Nanobody mutations against bacterial acylphosphatase

Target sequence: MIRKHVIVQGHVQGVGFRYYTRGKAERWGLTGYVHNLPDGSVEVEIEGEQAAVARMLAWLQTGPSSAVVAQTRVKDVPVTGESRFSVIH

Starting nanobody, numbered sequentially rather than by an antibody scheme: QVQLVETGGGSVQAGDSLTLSCAASERIDSILSIGWYRQVPGKEREPVAALIILYDSANYADSVEGRFTISRDNAKNTMYLRMSSLKPEDTAVYYCAAKYRPNRGTPYLYWGQGTQVTVSS

Folding the sequences together gives this model.
């Protein structure tokens, strides 16, 4: 029902971040994608029920235990109707 | 499908500048992001620069920050990579890439054919 675009900054690449994010999205019924950016940050879009999206946003503040999340940047974006959550390489 | 055509590659000397162009078949402002990757033979492609359309902001690998500038011209449907202070380590095939969402689908990276940049000492 809602969709968010998120940039996750910190020590967040090379620590399994994209795969843990997909796992959480699948577990919580979210669709979207996750993608590494050139500067070492991670780009995430998540779409779903408002409560599930809020749960993922909270998790993205910390990420997996091997990650160090310094900050996140969040913006509302239009829903797309995606049927799955994908890791974009 | 987005089609991407790179131009502007060539051979230059260390310290020179070179500008790459990437013409897109879709409007730049309707694409999620456009960027440049490079590949040295025997290594994986690495991201160099991206322009995130949502924020109209550039994102650079540490190895090129301060030397390379990504920009766009929406009227010409073209993105540019201006490369200055070139080093032999910048020698690679440079690929333009676009992250585009087809009709209600998962975003997908579309690739150009690549253009060679060679920097001699």
């Amino acid at each position: 029902m809602i969709r968010k675009h998120v940039i996750v900054q910190g020590h967040v690449q090379g620590v399994g971040f994209r795969y843990y994010t997909r796992g959480k999205a699948e577990r919580w019924g979210l669709t979207g994608y996750v993608h590494n950016l050139p500067d070492g940050s991670v780009e995430v879009e998540i779409e779903g029920e408002q409560a599930a999206v809020a749960r993922m946003l909270a998790w993205l503040q910390t990420g997996p235990s091997s990650a160090v999340v310094a900050q996140t940047r969040v913006k509302d974006v239009p829903v797309t109707g995606e049927s799955r959550f994908s890791v974009i390489h | 499908q987005v089609q991407l055509v790179e131009t502007g590659g060539g051979s230059v000397q260390a310290g020179d500048s070179l500008t790459l162009s990437c013409a897109a078949s879709e409007r730049i402002d309707s694409i999620l992001s456009i960027g440049w990757y490079r590949q040295v033979p025997g290594k994986e492609r690495e991201p160099v620069a991206a322009l995130i359309i949502l924020y109209d902001s550039a994102n650079y690998a540490d190895s090129v920050e301060g030397r390379f500038t990504i920009s766009r011209d929406n009227a010409k449907n073209t993105m540019y990579l201006r490369m200055s202070s070139l080093k032999p380590e910048d020698t690679a095939v440079y690929y333009c890439a676009a992250k585009y969402r087809p009709n209600r689908g998962t975003p997908y990276l579309y690739w150009g054919q690549g253009t060679q940049v060679t920097v001699s000492s």

Every structure and outcome here is a computational prediction, and none comes from an experiment.

1. The first mutant changes Y to V at position 55, K to S at 99, R to K at 101 and R to H at 104. Binder Y55 hydrogen-bonds to target H5, K99 and R101 form salt bridges with target E43 and E45 respectively, and R104 grazes a target loop. The mutant is a much poorer predicted binder. It has no reliable pose, plausibly because valine and serine cannot reach the old partners.

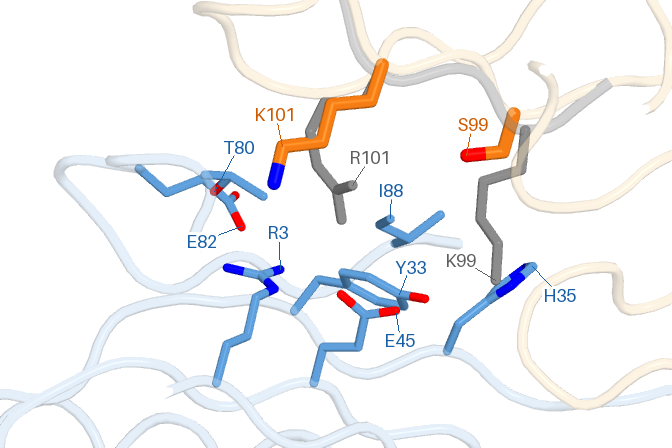
R to K at position 101 and K to S at 99, overlaid on the earlier pose near target Y33, H35 and E45, with old side chains gray, new ones orange and target residues blue. Each close-up shows one of several predicted models, with close polar atoms joined by dashes; the text counts only contacts that most of the models share.

2. Next come K to H at position 99, which bonds to target H35 and E43, and P to N at 107, which rests against target Y33 and I88. Predicted binding is far poorer, and the placement is uncertain. Histidine, shorter and mostly neutral, probably cannot replace lysine's salt bridge.

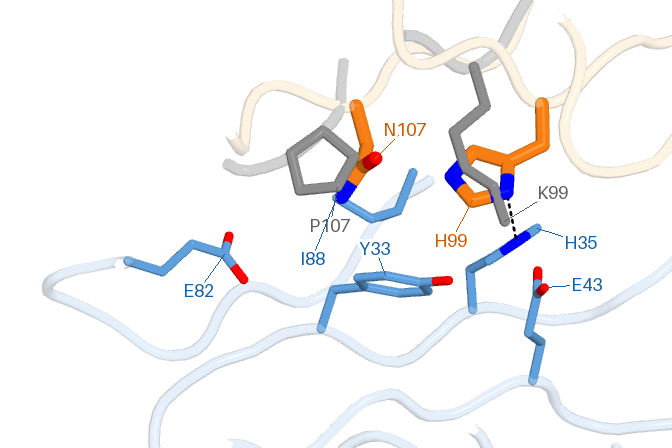
K to H at position 99 and P to N at 107, near target Y33, E43 and I88.

3. K to H at position 99, the partner of target E43, now accompanies R to E at 104, which skims target T80 to E82. This too is a much poorer predicted binder, with no dependable pose. The shared histidine is suspect, though glutamate might also repel target E82.

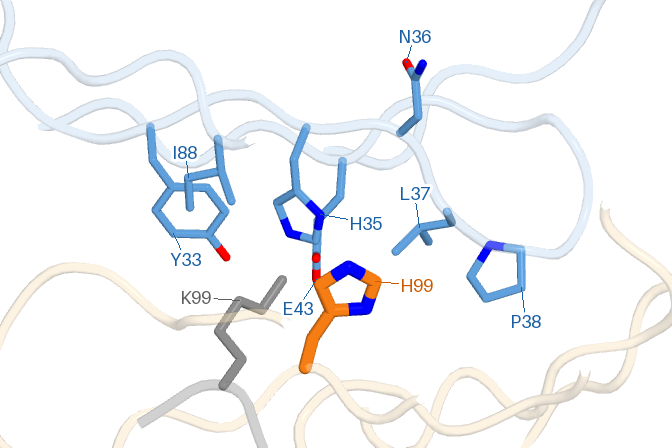
K to H at position 99, beside target H35 and E43.

4. The mutations are L to D at position 54, which lies against target H5, K75 and V77, and G to A at 105, which brushes target E82. A far poorer predicted binder results. Its pose is unresolved, but burying a carboxylate in this partly nonpolar patch is probably costly.

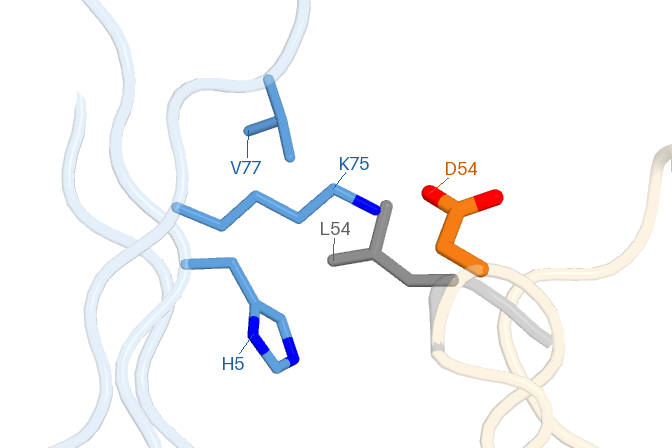
L to D at position 54, with target H5, K75 and V77.

5. This mutant changes A to F at position 50, against target P38, and N to L at 59, which hydrogen-bonds to target D39. It is a poorer predicted binder and cannot be placed reliably. Phenylalanine may crowd the target loop, and leucine's side chain cannot hydrogen-bond.

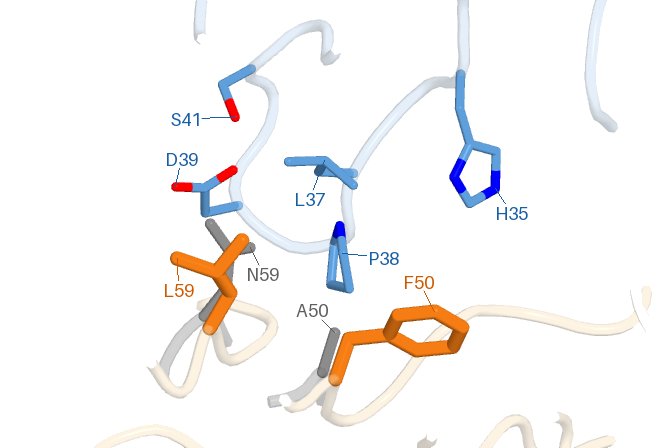
A to F at position 50 and N to L at 59, near target P38 and D39.

6. I to L at position 52 joins R to Y at 101, G to T at 105 and L to V at 109. The old residues meet target L37, E45, E82 (faintly) and I88, respectively. Predicted binding is much poorer. Without a trustworthy pose, losing the charge opposite target E45 is just one possible cause.

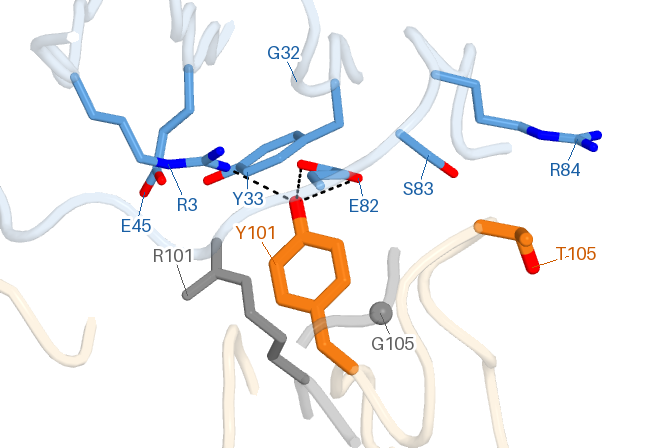
R to Y at position 101 and G to T at 105, near target E45 and E82.

7. L to E at position 54 and Y to F at 55 alter two neighbors of target H5. R to G at 101 and L to E at 109 alter partners of target E45 and I88, respectively. The mutant is a far poorer predicted binder with no settled pose. Putting charges at two hydrophobic contacts likely contributes.

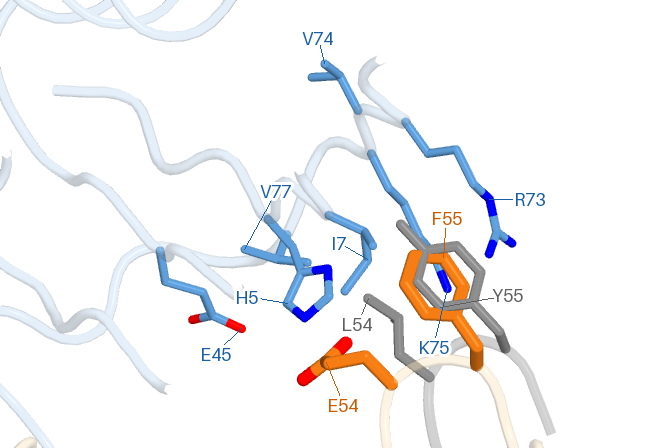
L to E at position 54 and Y to F at 55, near target H5, I7 and K75.

8. The mutations are L to V at position 54, Y to W at 55, R to H at 101 and P to I at 107. The first two sites touch target H5 and K75, the third E45, and the last Y33 and I88. This much better predicted binder becomes the best design so far. Binder V54 gains a backbone hydrogen bond to target K75, while W55 keeps the bond to target H5 and reaches V74. Binder H101 and I107 touch target E82, and framework Y37 bonds to target H35. Fuller packing probably helps, though no mutation is isolated.

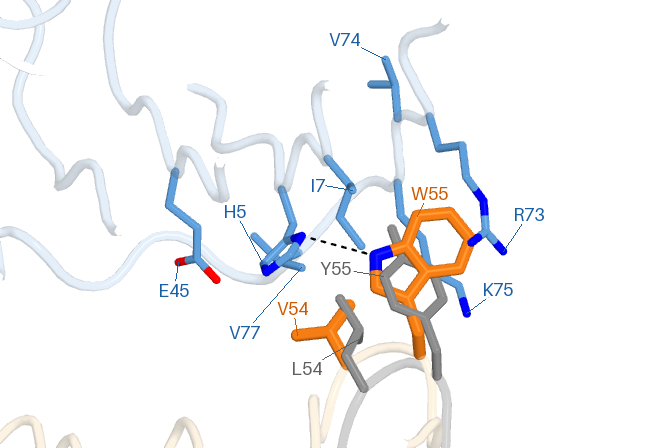
L to V at position 54 and Y to W at 55, near target H5, V74 and K75.

9. Three reversions, V to L at position 54, W to Y at 55 and H to R at 101, affect residues touching target K75, V74 and E82, respectively. They come with K to L at 99, the partner of target H35 and E43. Predicted binding is far poorer. Binder L99 still touches target Y33 and I88 but makes neither polar bond, and Y37 loses its bond to target H35. These losses likely matter, as may the reversions.

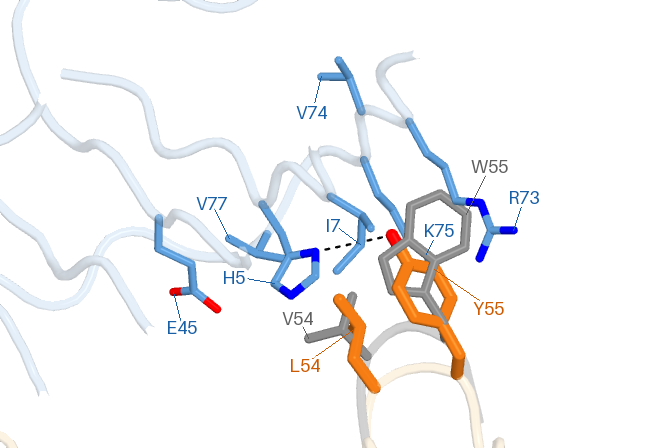
V to L at position 54 and W to Y at 55, near target H5, V74 and K75.

10. This mutant pairs L to I at position 32, which has no stable contact, with H to R at 101, which touches target T80 and E82. It is a better predicted binder, and both mutations carry forward. Binder I32 meets target Y33, and R101 regains the salt bridge to target E45 despite the nearby positive R3. Either contact could explain the gain.

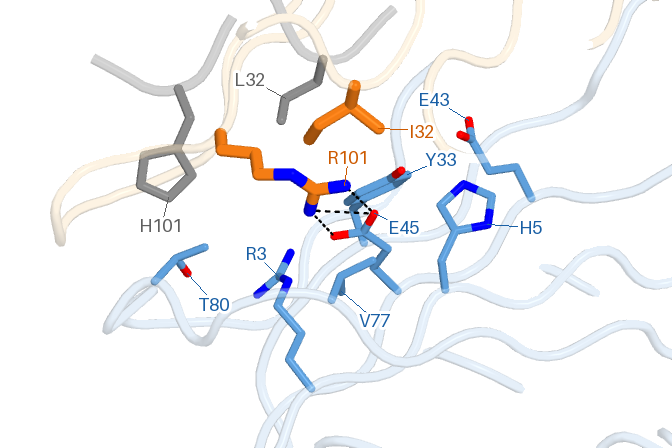
L to I at position 32 and H to R at 101, near target R3, Y33 and E45.

11. R to Q at position 104 replaces a residue whose backbone bonds to target T80, and T to G at 106 replaces one touching target R84. The result is a poorer predicted binder. Both contacts disappear and binder P102 loses its packing, suggesting a looser CDR3 loop.

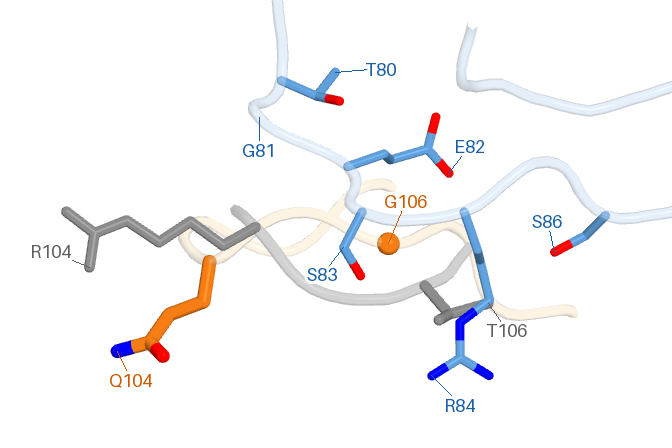
R to Q at position 104 and T to G at 106, near target T80 and R84.

12. Here I to L at position 32 joins W to F at 55, K to G at 99 and I to P at 107. Binder W55 hydrogen-bonds to target H5, and the other three all touch target Y33. Predicted binding is much poorer. Binder L32 and G99 lack steady contacts, F55 packs without hydrogen bonding, and P107 loses the backbone bond to target E82. The damage is probably cumulative.

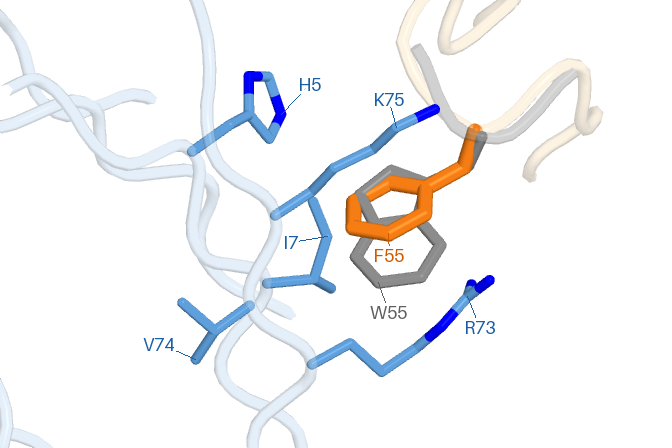
W to F at position 55, among target H5, I7 and K75.

13. The mutations are I to W at position 52, against target L37; K to R at 99, paired with target E43; and R to D at 104 and G to P at 105, whose backbones bond to target T80 and S83. This far poorer predicted binder has no credible pose. Added bulk or a proline-distorted loop could be responsible.

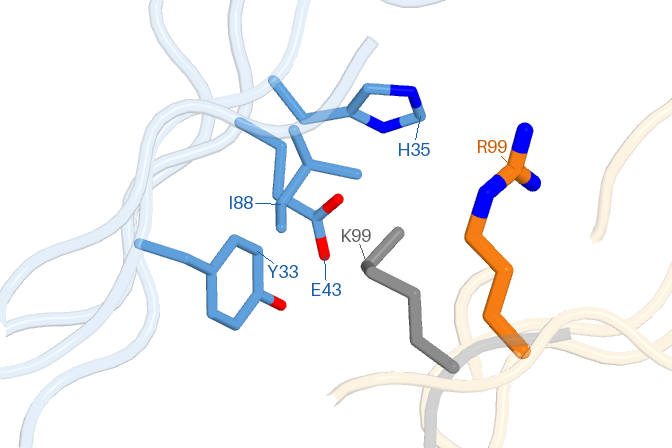
K to R at position 99, beside target Y33, H35 and E43.

14. I to T at position 32 and I to W at 107 change neighbors of target Y33. A to N at 50 and W to L at 55 change partners of target P38 and H5. The mutant is a much poorer predicted binder. Binder N50 and W107 retain their packing, but T32 hardly reaches the target, and L55 loses its hydrogen bond and its contacts with target R73 to K75. The smaller side chains are the likelier cause.

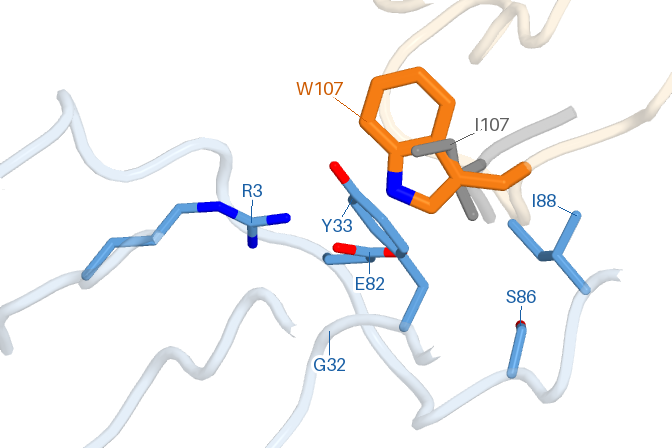
I to W at position 107, with target Y33, E82 and I88.

15. V to S at position 54, against target H5, K75 and V77, accompanies R to N at 104, backbone-bonded to target T80. Predicted binding is far poorer. Binder S54 keeps its backbone bond but loses its packing, and N104 disengages. Mutant 11 loses the same contact at 104 at less cost, which suggests that nonpolar packing at 54 matters.

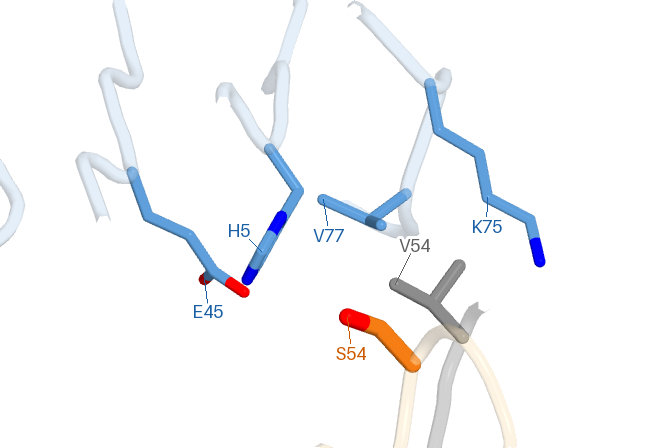
V to S at position 54, with target H5, K75 and V77.

16. This mutant has I to Y at position 32, against target Y33, and R to I at 104, backbone-bonded to target T80. It is a poorer predicted binder. Binder Y32 reaches target E45, while R101 loses its salt bridge there and I104 makes no stable contact. Tyrosine may be displacing the arginine.

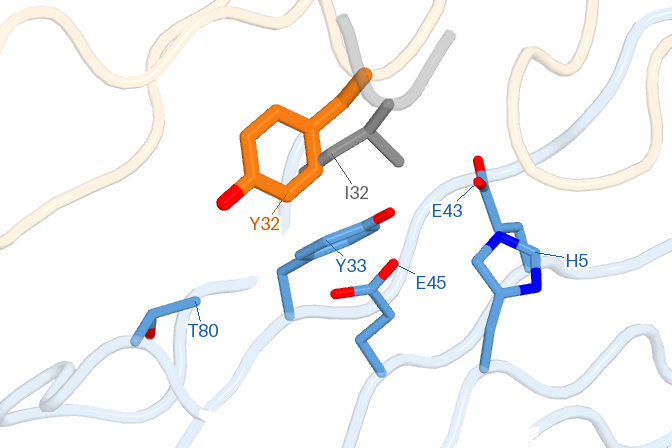
I to Y at position 32, near target Y33 and E45.

17. I to L at position 31 and Y to F at 108 change residues with no lasting target contact. The mutant is a better predicted binder than the best design so far, and both mutations are kept. Neither new residue engages the target, and binder K99 and P102 lose some packing, so the contacts do not explain the gain.

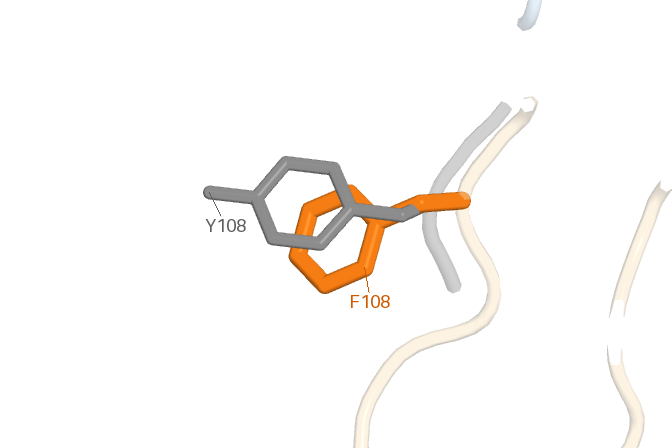
Y to F at position 108, with no target residue close enough to draw.

Mutant 17 is the best overall and a much better predicted binder than the start, differing from it by L31, I32, V54, W55, I107 and F108.

Final sequence: QVQLVETGGGSVQAGDSLTLSCAASERIDSLISIGWYRQVPGKEREPVAALIIVWDSANYADSVEGRFTISRDNAKNTMYLRMSSLKPEDTAVYYCAAKYRPNRGTIFLYWGQGTQVTVSS

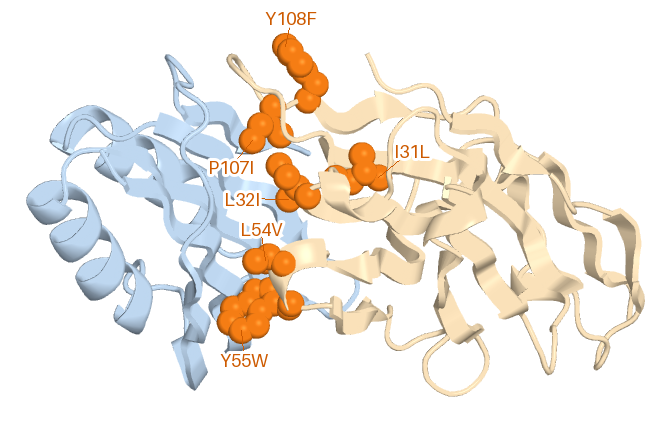
The final complex, with the target pale blue, the binder pale orange and side chains that differ from the start as orange spheres.

The predictions favor nonpolar packing on this target's strands, supported by a few polar bonds. In the binder's CDR2, that means valine at 54 against target H5, K75 and V77, and tryptophan at 55, which covers target I7 and R73 to K75 while bonding to H5. Binder A50, I52 and N59 suit target L37 to D39, offering a small side chain, a hydrophobic one and a hydrogen-bonding one.

In CDR3, the favored designs keep lysine at 99 for target H35 and E43, and arginine at 101 for target E45. Aliphatic binder residues I32, I107 and L109 cover the patch around target Y33, H35 and I88.

The predictions disfavor acidic or small polar residues at 54, smaller side chains at 55, and replacing binder K99 or R104. Every mutant carries several mutations, so each single-position preference remains an inference.